# Reading the interface between a nanobody and a DUF3263 protein

The target is a DUF3263 domain-containing protein from Dermabacter, possibly a single domain of it: MTDEPLADEPQLSETDRVILDLEARVYRSAGAKERDILRLTGLTPSGYHARLVRLMREPAAVRYAPSVVRRLRERTRS

The starting binder is a nanobody of 121 residues: DVQLQESGGGSVQAGGSLTLSCTASGLVVRIRSMGWYRQAPGKERELIATIYGPSYTKYKDSVQGRFIITRDNTGDNTKSTVTLQMNRLKPEDTAVYYCNTREYLTGEETWGQGTRVTVSS

Modelled complex:
């Protein structure tokens, strides 16, 4: 009864939330990040990248993690 | 897995402020959400604030605008710290406050030991 959820949870799949959460965290090595990607999402590096590119355009991703999305968009403006 | 360490709490006059802290350690990349519940004397435990990922927050109506949950996004992957800033405290905010985490994949919850907050008029 008293454990009812607050308002809406984020309007993103768990996989998409994991991706944005991993992008929000500081990694000391690419290897450590790749291990967490595999463990938490099961995606290949190319699959992860493809999902990330789509997420940069999703309004729900901006609402969930605006600083992360802004940083990712800056990396792709070359 | 994840372990929690709570800090903060205590007694304050109505209108005052307090900050609670909760630090998760272990496999913190598995954390889907961190949040705060409270249980006042004679009442059922209630969820009052949740943060998903680095900055997505939700609040119970009774604390909206007075309480602010934030996550420290500057650390590494060994710890995840959230704080609950409680402003304009009222006697009805008197309760034991519990930090809670939920994990991706398993849904496993982890609970803090509870931190007493007393607000006197």
């Amino acid at each position: 009864m008293t454990d009812e959820p607050l308002a809406d949870e984020p309007q993103l799949s768990e996989t998409d939330r994991v991706i944005l959460d991993l992008e929000a965290r500081v990694y000391r090595s690419a290897g450590a990040k790749e291990r967490d990607i595999l463990r938490l999402t099961g995606l290949t590096p190319s699959g992860y990248h493809a999902r990330l590119v789509r997420l940069m355009r999703e309004p729900a991703a901006v609402r969930y993690a605006p600083s992360v999305v802004r940083r990712l968009r800056e990396r792709t403006r070359s | 897995d994840v372990q929690l360490q709570e800090s903060g709490g205590g007694s304050v006059q109505a209108g005052g402020s307090l900050t609670l802290s909760c630090t998760a350690s272990g496999l913190v990349v598995r954390i889907r959400s961190m949040g705060w519940y409270r249980q006042a004397p004679g009442k059922e435990r209630e969820l009052i604030a949740t943060i998903y990922g680095p900055s997505y927050t939700k609040y119970k109506d009774s604390v909206q605008g007075r309480f602010i949950i934030t996550r420290d996004n500057t650390g590494d992957n060994t710890k995840s710290t959230v704080t609950l800033q409680m402003n304009r405290l009222k006697p009805e905010d008197t309760a034991v406050y519990y930090c809670n985490t939920r994990e991706y994949l398993t849904g496993e919850e982890t609970w803090g030991q509870g931190t007493r907050v007393t607000v006197s008029s």

The target site includes an acidic loop from Asp3 to Pro10, a mostly helical stretch from Glu14 to Tyr27, a helical patch at Asp36, Arg39 and Leu40, and the segment from Arg63 to Val68. Every structure and binding effect described here is inferred by computation, and none is measured.

Numbering runs sequentially along each chain, without an antibody scheme. Swapped residues belong to the binder, and the residues they touch belong to the target. Each mutant is compared with the parent, the best design so far.

## 1. Ser33, Pro54 and Glu109

Pro54 in CDR2 rests on target Ala24, while Ser33 in CDR1 and Glu109 in CDR3 have no steady partner. What follows from Ser33 to Gly, Pro54 to Met and Glu109 to Asp?

Predicted affinity falls sharply, and the mutant cannot be placed reliably on the target. Adding glycine and removing proline may loosen the loops, but no single swap can be blamed.

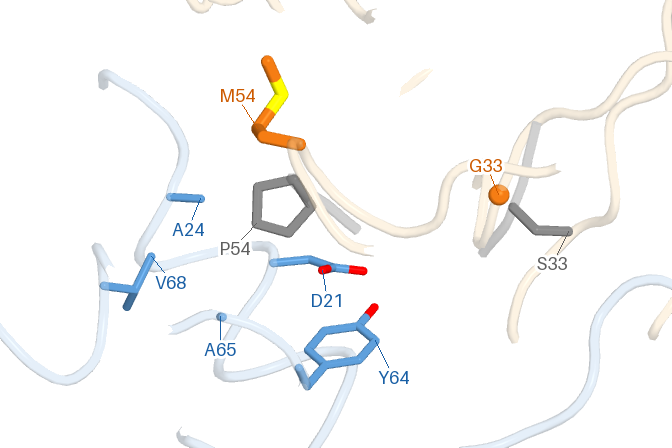
Pro54 to Met and Ser33 to Gly, with old side chains gray, new ones orange, and target residues including Asp21, Ala24 and Tyr64 blue. In every panel, a dashed line is a polar contact in that particular model; the description keeps to bonds found in a majority of the models.

## 2. Arg30

Arg30 in CDR1 lies near the like charge of target Arg39. How does Arg30 to Ile fare?

The calculation strongly disfavors it and finds no dependable binding position. Removing a repulsion would ordinarily help, so the contacts do not explain this result.

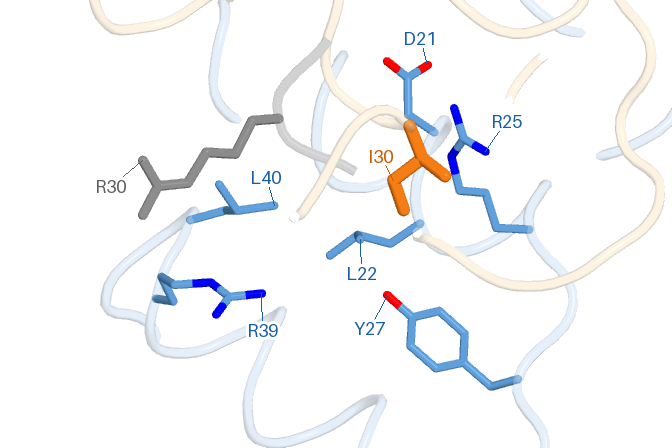
Arg30 to Ile, overlaid on the parent's pose near target Leu22, Arg39 and Leu40.

## 3. Val28 and Tyr104

The backbone of Val28 in CDR1 hydrogen-bonds to target Arg25. Tyr104 in CDR3 lies along Glu14, Arg17, Val18 and Asp21, hydrogen-bonding to the last. What do Val28 to Glu and Tyr104 to Gln do?

The modelled interaction gets weaker, and the binder shifts position. Glu28 has no lasting contact, and Gln104 touches only Asp21. Losing the ring's broad cover of the helix may matter, though either swap could contribute.

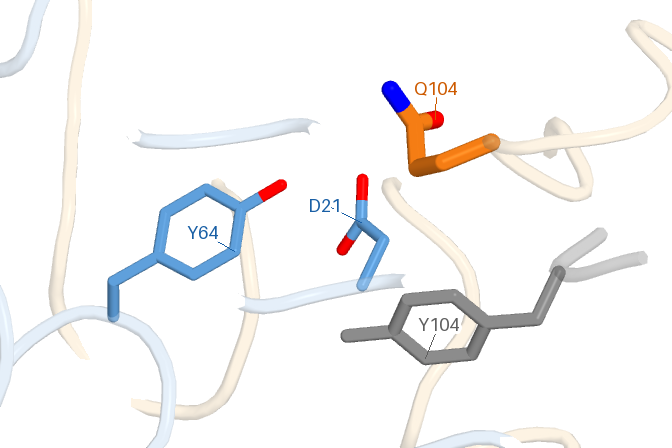
Tyr104 to Gln near target Asp21 and Tyr64, with the parent overlaid on the mutant's pose.

## 4. Leu105

Leu105 in CDR3 only grazes target Glu14, Arg39 and Leu40. What is the effect of Leu105 to Trp?

Predicted affinity rises, and this mutant becomes the parent. Trp105 lies against Glu14 and Thr15, with a backbone hydrogen bond to Glu14. Elsewhere, binder Arg71 gains a salt bridge to target Asp21, and binder Arg30 no longer crowds Arg39. The larger ring probably offers the helix more surface in this setting.

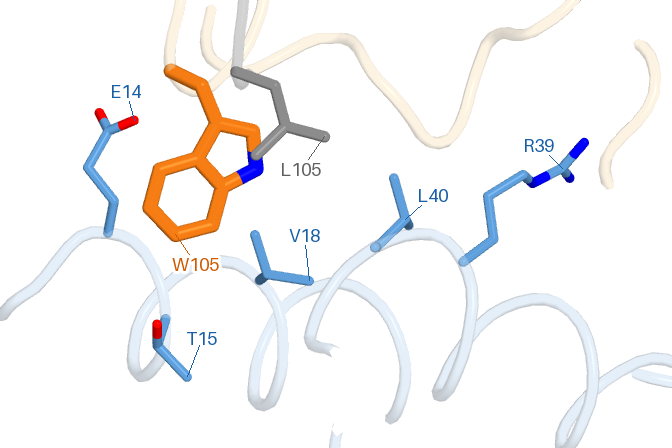
Leu105 to Trp among target Glu14, Thr15, Val18 and Leu40.

## 5. Pro54 and Ser55

In CDR2, Pro54 touches target Asp21 and Ala24, and Ser55 skims Tyr64, Ala65 and Pro66. How does the complex respond to Pro54 to Tyr with Ser55 to Glu?

The pair is predicted to stabilize it, and both swaps are carried forward. Tyr54 keeps the old partners, reaches Arg25 and hydrogen-bonds to it. Glu55 lies along Ala65 to Ser67, hydrogen-bonding to Ser67 and to the backbone of Ser67 and Val68. The longer reach plausibly outweighs losing the salt bridge from binder Arg71, but the credit cannot be divided.

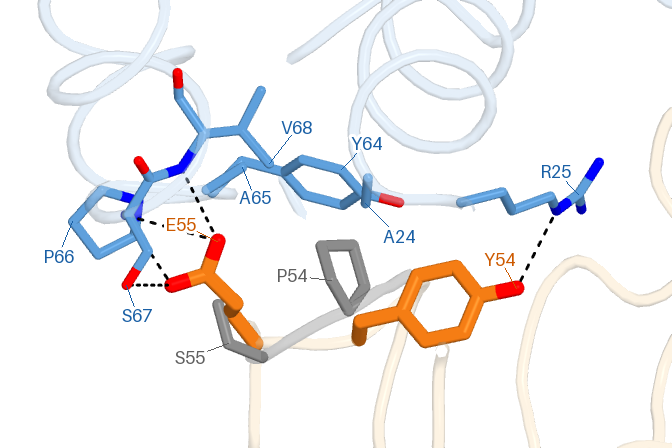
Pro54 to Tyr and Ser55 to Glu beside target Ala24, Arg25 and Tyr64 to Val68.

## 6. Val28, Glu55 and Trp105

Val28 now has no steady partner, Glu55 engages target Ala65 to Val68, and Trp105 meets Glu14 and Thr15. Where do Val28 to Ile, Glu55 to Gly and Trp105 to Leu lead?

The modelled interaction gets much weaker, leaving the binder's placement uncertain. Shrinking side chains at separate parts of the site may remove too much support at once.

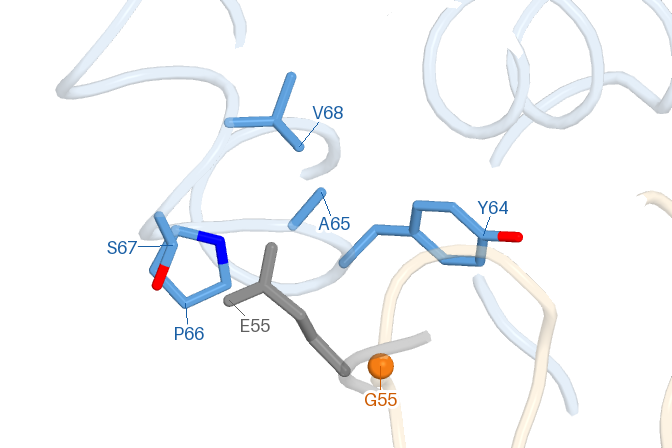
Glu55 to Gly, overlaid on the parent's pose beside target Tyr64 to Val68.

## 7. Tyr104

Tyr104 touches target Val18 and hydrogen-bonds to Asp21. What happens with Tyr104 to Met?

Predicted affinity falls. Met104 contacts Val18 and Leu40 but lacks a hydroxyl for Asp21, and binder Trp105 loses its bond to Glu14. Since polar glutamine also appears in a disfavored mutant, this spot seems to suit a ring and a hydrogen-bond donor together.

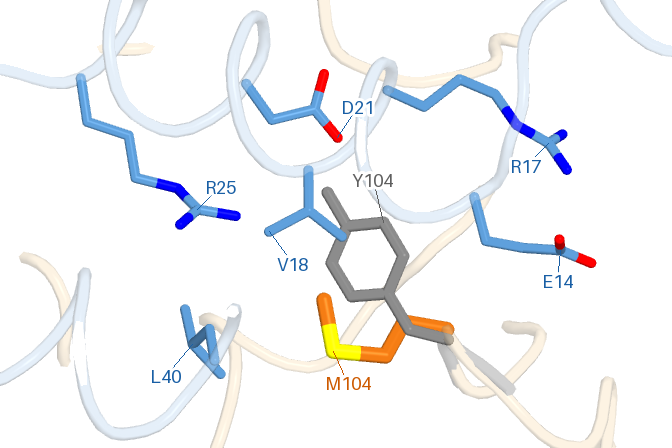
Tyr104 to Met near target Val18, Asp21 and Leu40.

## 8. Tyr54, Trp105 and Glu109

Tyr54 spans target Asp21, Ala24 and Arg25, Trp105 meets Glu14 and Thr15, and Glu109 has no regular contact. How do Tyr54 to Pro, Trp105 to Leu and Glu109 to Asn compare with the parent?

They are predicted to destabilize the complex. Pro54 reaches only Ala24, Leu105 makes glancing contacts, and Asn109 finds no partner. Giving up both rings and their positions' hydrogen bonds is a likely cause.

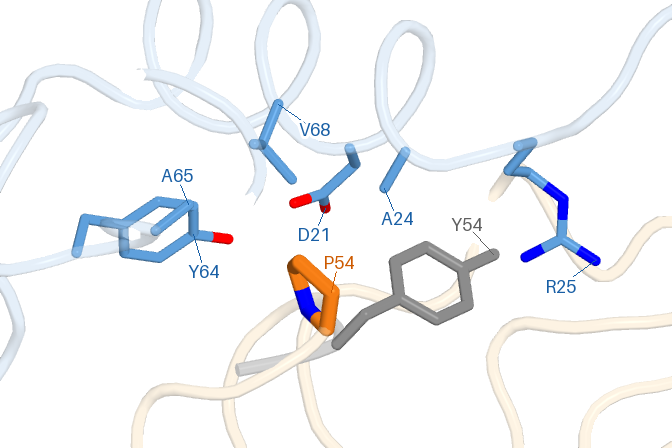
Tyr54 to Pro near target Asp21, Ala24 and Arg25.

## 9. Ile31, Arg32 and Tyr59

In CDR1, Ile31 has no steady partner, and Arg32 forms a salt bridge with target Glu14 while lying near Arg17. Tyr59 in CDR2 brushes Leu6. What comes of Ile31 to Phe, Arg32 to Phe and Tyr59 to Trp?

Predicted affinity drops steeply, and no trustworthy arrangement emerges. Phenylalanine cannot form the salt bridge, and the extra bulk might distort CDR1, but these effects are not separated.

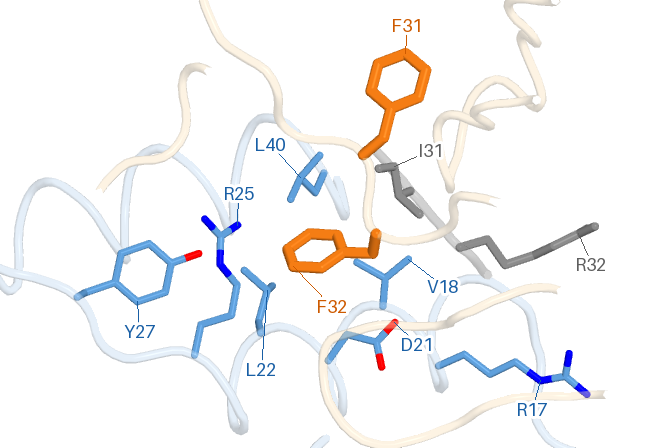
Arg32 to Phe and Ile31 to Phe near target Arg17, Val18, Asp21 and Leu22.

## 10. Ile31 and Thr50

Ile31 makes no lasting contact, and Thr50 in CDR2 only just reaches target Leu6. What do Ile31 to Gly and Thr50 to Val bring?

The mutant is heavily disfavored by the calculation, which cannot settle on a pose. The contacts offer little explanation. Ile31 may support its own loop, although the Thr50 swap could also be responsible.

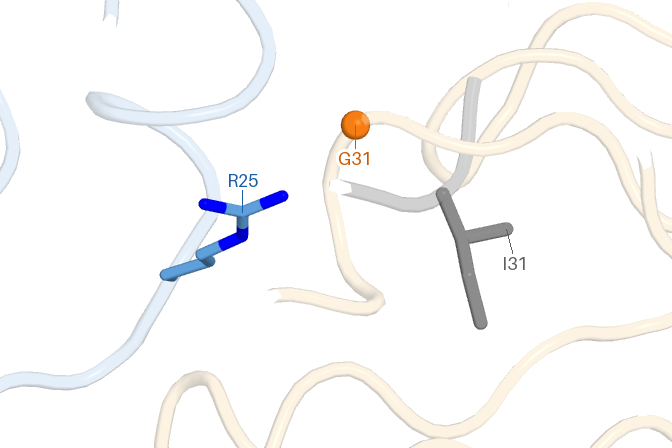
Ile31 to Gly, overlaid on the parent's pose near target Arg25.

## 11. Thr50

Thr50 sits at the edge of target Leu6. How does the model treat Thr50 to Trp?

The swap is predicted to destabilize the complex greatly. Trp50 touches Pro5, but binder Leu47 loses Leu6 and binder Lys58 loses Ala7. The bulky ring probably displaces the target's loop from its neighbors.

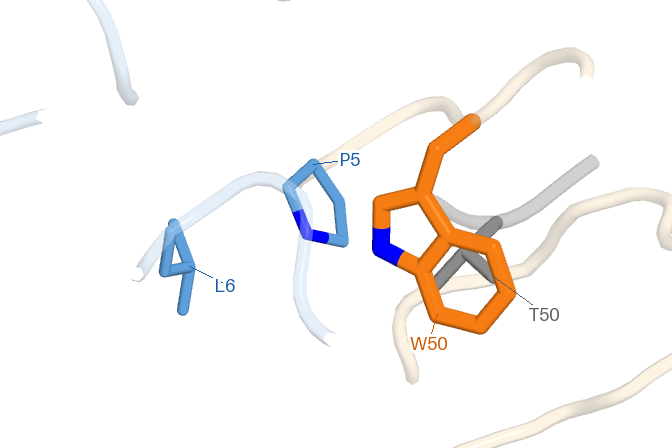
Thr50 to Trp beside target Pro5 and Leu6.

## 12. Glu55

Glu55 lies along target Ala65 to Ser67 and hydrogen-bonds to Ser67 and Val68. What does Glu55 to Ile change?

Predicted affinity stays about level, so the parent is retained. Ile55 touches only Ala65, while binder Tyr52 gains a hydrogen bond to Glu9 and binder Val29 reaches Asp36. The glutamate's bonds appear replaceable, perhaps because other contacts compensate.

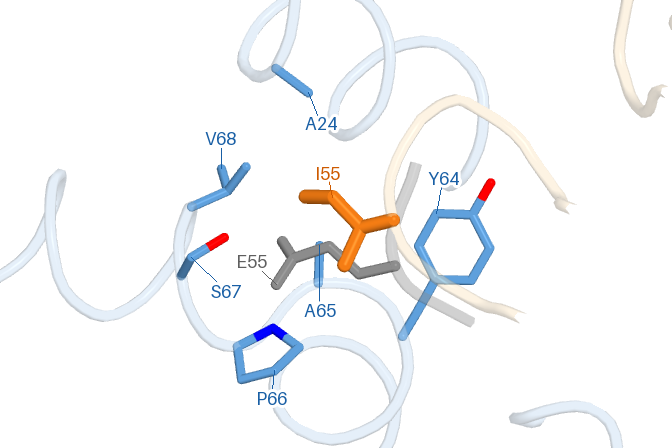
Glu55 to Ile beside target Ala65, Pro66, Ser67 and Val68.

## 13. Tyr52 and Lys58

In CDR2, Tyr52 touches target Glu9, Pro10 and Tyr64, and Lys58 rests on Leu6 and Ala7. What results from Tyr52 to His with Lys58 to Tyr?

The modelled interaction is essentially unchanged, and neither swap is kept. His52 meets Ala7 and Tyr64, Tyr58 meets Pro5, and binder Arg32 and Ser33 pick up Glu4. The acidic loop seems able to trade one set of contacts for another.

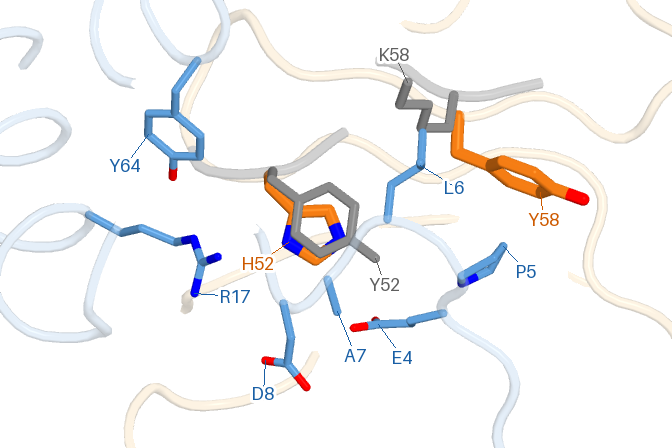
Tyr52 to His and Lys58 to Tyr near target Glu4 to Asp8 and Tyr64.

## 14. Tyr59

Tyr59 makes only faint contact with target Leu6. How does Tyr59 to Val turn out?

The calculation shows no real preference, and the parent stands. Val59 has no steady partner, suggesting that the ring contributes little to the interface.

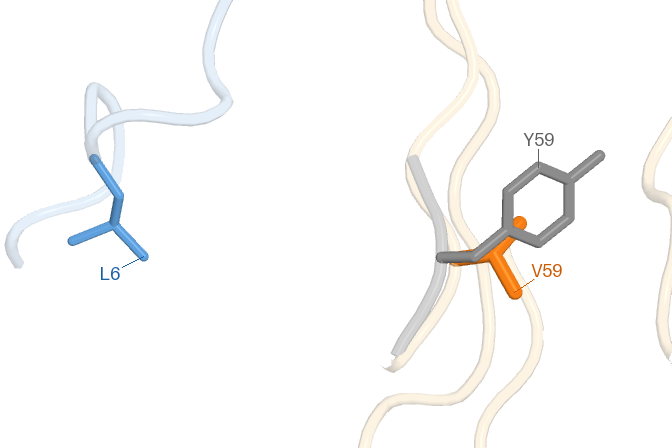
Tyr59 to Val near target Leu6.

## 15. Ile31 and Arg102

Ile31 has no regular partner, and Arg102 in CDR3 grazes target Asp3. What follows from Ile31 to Trp and Arg102 to Pro?

Predicted affinity falls a long way, with no reliable pose. Proline may bend CDR3, or tryptophan may crowd CDR1. Every mutant that alters Ile31 fares badly, though always alongside other swaps.

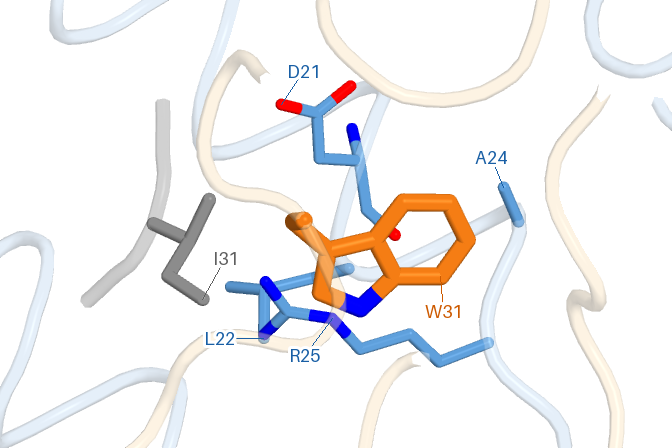
Ile31 to Trp, overlaid on the parent's pose near target Asp21, Leu22, Ala24 and Arg25.

## 16. Leu27, Lys58 and Trp105

Leu27 in CDR1 has no steady contact, Lys58 rests on target Leu6 and Ala7, and Trp105 meets Glu14 and Thr15. What is the effect of Leu27 to Tyr, Lys58 to Arg and Trp105 to Leu?

The modelled interaction gets stronger, making this mutant the parent. Binder Tyr27 lies against Asp36 and Arg39 and hydrogen-bonds to Asp36. Arg58 keeps Leu6 and bonds to the backbone of Asp8, while Leu105 settles on Leu40. The new polar contacts may account for the gain, though no swap is isolated. Trp105 is evidently dispensable in this combination.

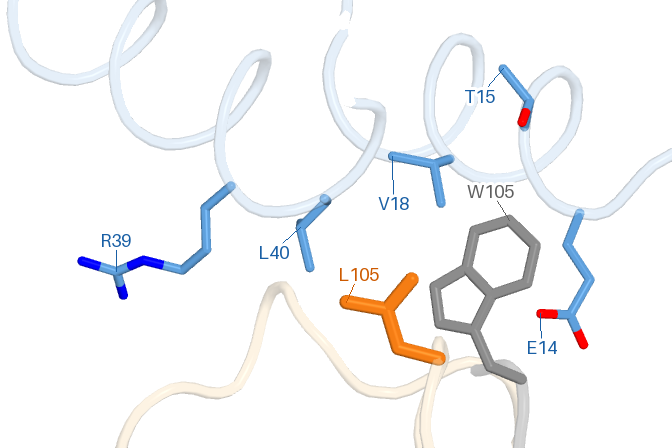
Trp105 to Leu among target Glu14, Thr15, Val18 and Leu40.

## 17. Arg30, Arg32 and Tyr54

Arg30 skims target Leu40, Arg32 pairs with Glu14, and Tyr54 covers Asp21, Ala24 and Arg25, hydrogen-bonding to the last. How do Arg30 to Tyr, Arg32 to Tyr and Tyr54 to Phe fare?

The calculation disfavors them by a wide margin. Tyr30 and Tyr32 hydrogen-bond to Arg39 and Arg17 respectively, but the salt bridge is gone and Phe54 cannot bond to Arg25. Binder Asn73 and Asp76 also lose their bonds to Ala24 and Arg25. These losses apparently outweigh the new contacts.

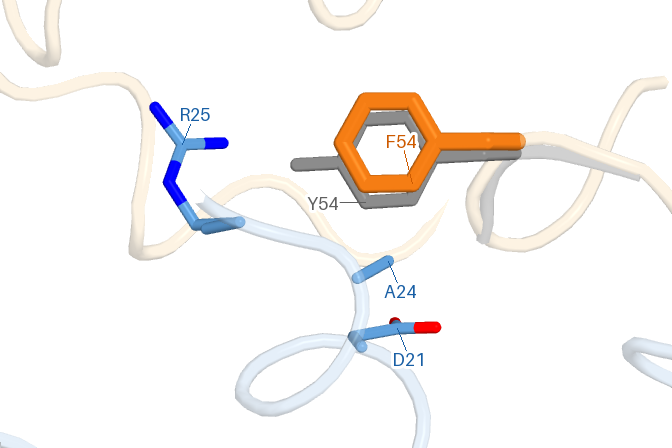
Tyr54 to Phe beside target Asp21, Ala24 and Arg25.

## 18. Arg30, Tyr56 and Tyr59

Arg30 and Tyr59 lightly touch target Leu40 and Leu6. Tyr56 in CDR2 contacts Glu9, Pro10, Arg63 and Tyr64 and hydrogen-bonds to the Asp8 backbone. What happens with Arg30 to Met, Tyr56 to Trp and Tyr59 to Asp?

Predicted affinity falls. Met30 still only skims Leu40, Asp59 has no partner, and Trp56 retains just Pro10 and Tyr64. Tyrosine may bridge the two target segments better, though the added negative charge near the acidic loop could also matter.

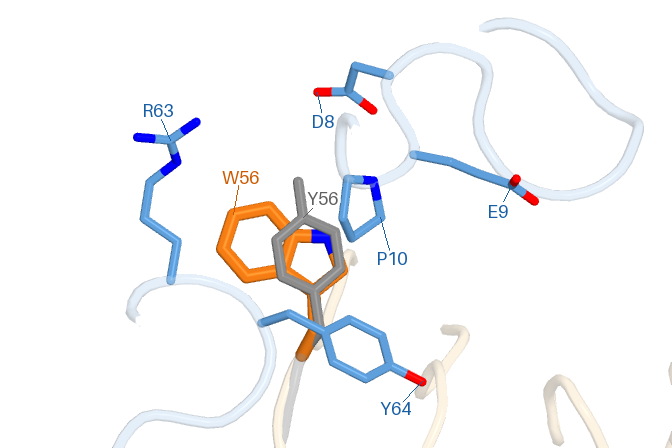
Tyr56 to Trp among target Asp8, Glu9, Pro10, Arg63 and Tyr64.

## 19. Glu55 and Arg58

Glu55 engages target Ala65 to Val68, and Arg58 touches Leu6 and bonds to the Asp8 backbone. What do Glu55 to Ser and Arg58 to Lys do?

They are predicted to destabilize the complex. Ser55 bonds only to the backbone of Tyr64, and Lys58 touches Leu6 and Asp8 without the hydrogen bond. Because isoleucine is tolerated at 55 in an earlier parent, the cost may lie in serine's small size, the loss of arginine, or both.

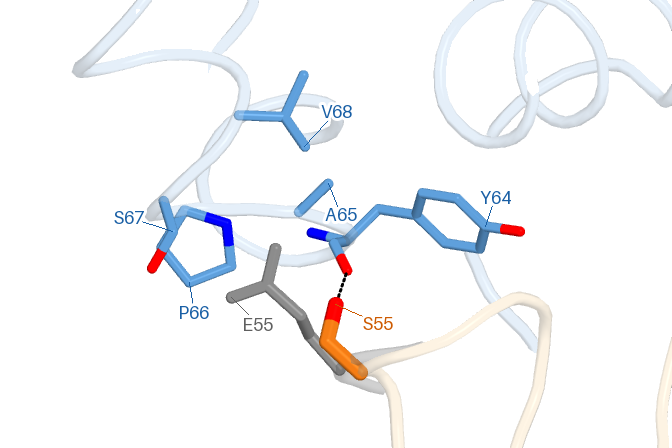
Glu55 to Ser beside target Tyr64 to Val68.

## The best design and what the target wants

The best design overall is mutant 16: DVQLQESGGGSVQAGGSLTLSCTASGYVVRIRSMGWYRQAPGKERELIATIYGYEYTRYKDSVQGRFIITRDNTGDNTKSTVTLQMNRLKPEDTAVYYCNTREYLTGEETWGQGTRVTVSS

It differs from the start by Leu27 to Tyr, Pro54 to Tyr, Ser55 to Glu and Lys58 to Arg. Its predicted affinity is far higher, and its interface is modelled with confidence.

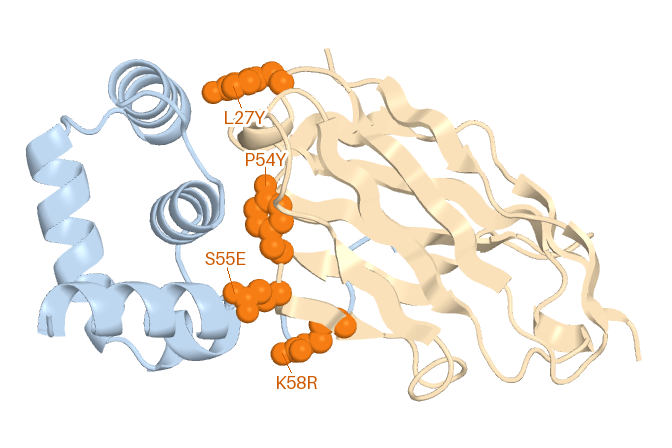
The whole final complex, with the target pale blue, the binder pale orange and side chains that differ from the start as orange spheres.

The predictions favor binder tyrosines that combine a broad ring with a hydrogen bond: Tyr104 at target Asp21, Tyr54 at Arg25, Tyr56 at the Asp8 backbone and Tyr27 at Asp36. Only Tyr104 is tested alone. Binder Arg32 and Arg58 suit the acidic surface at Glu14 and Asp8, while framework Asn73, Asp76 and Asn77 hold target Ala24 and Arg25.

There is more latitude elsewhere in the binder. Position 55 accepts glutamate or isoleucine, 59 accepts valine, and 105 takes leucine or tryptophan depending on the other swaps.

The calculations argue against bulk at binder position 50, isoleucine at 30 and methionine at 104. On the less direct evidence of combined swaps, they also favor keeping Ile31 and Arg32 and avoiding very small side chains at 55.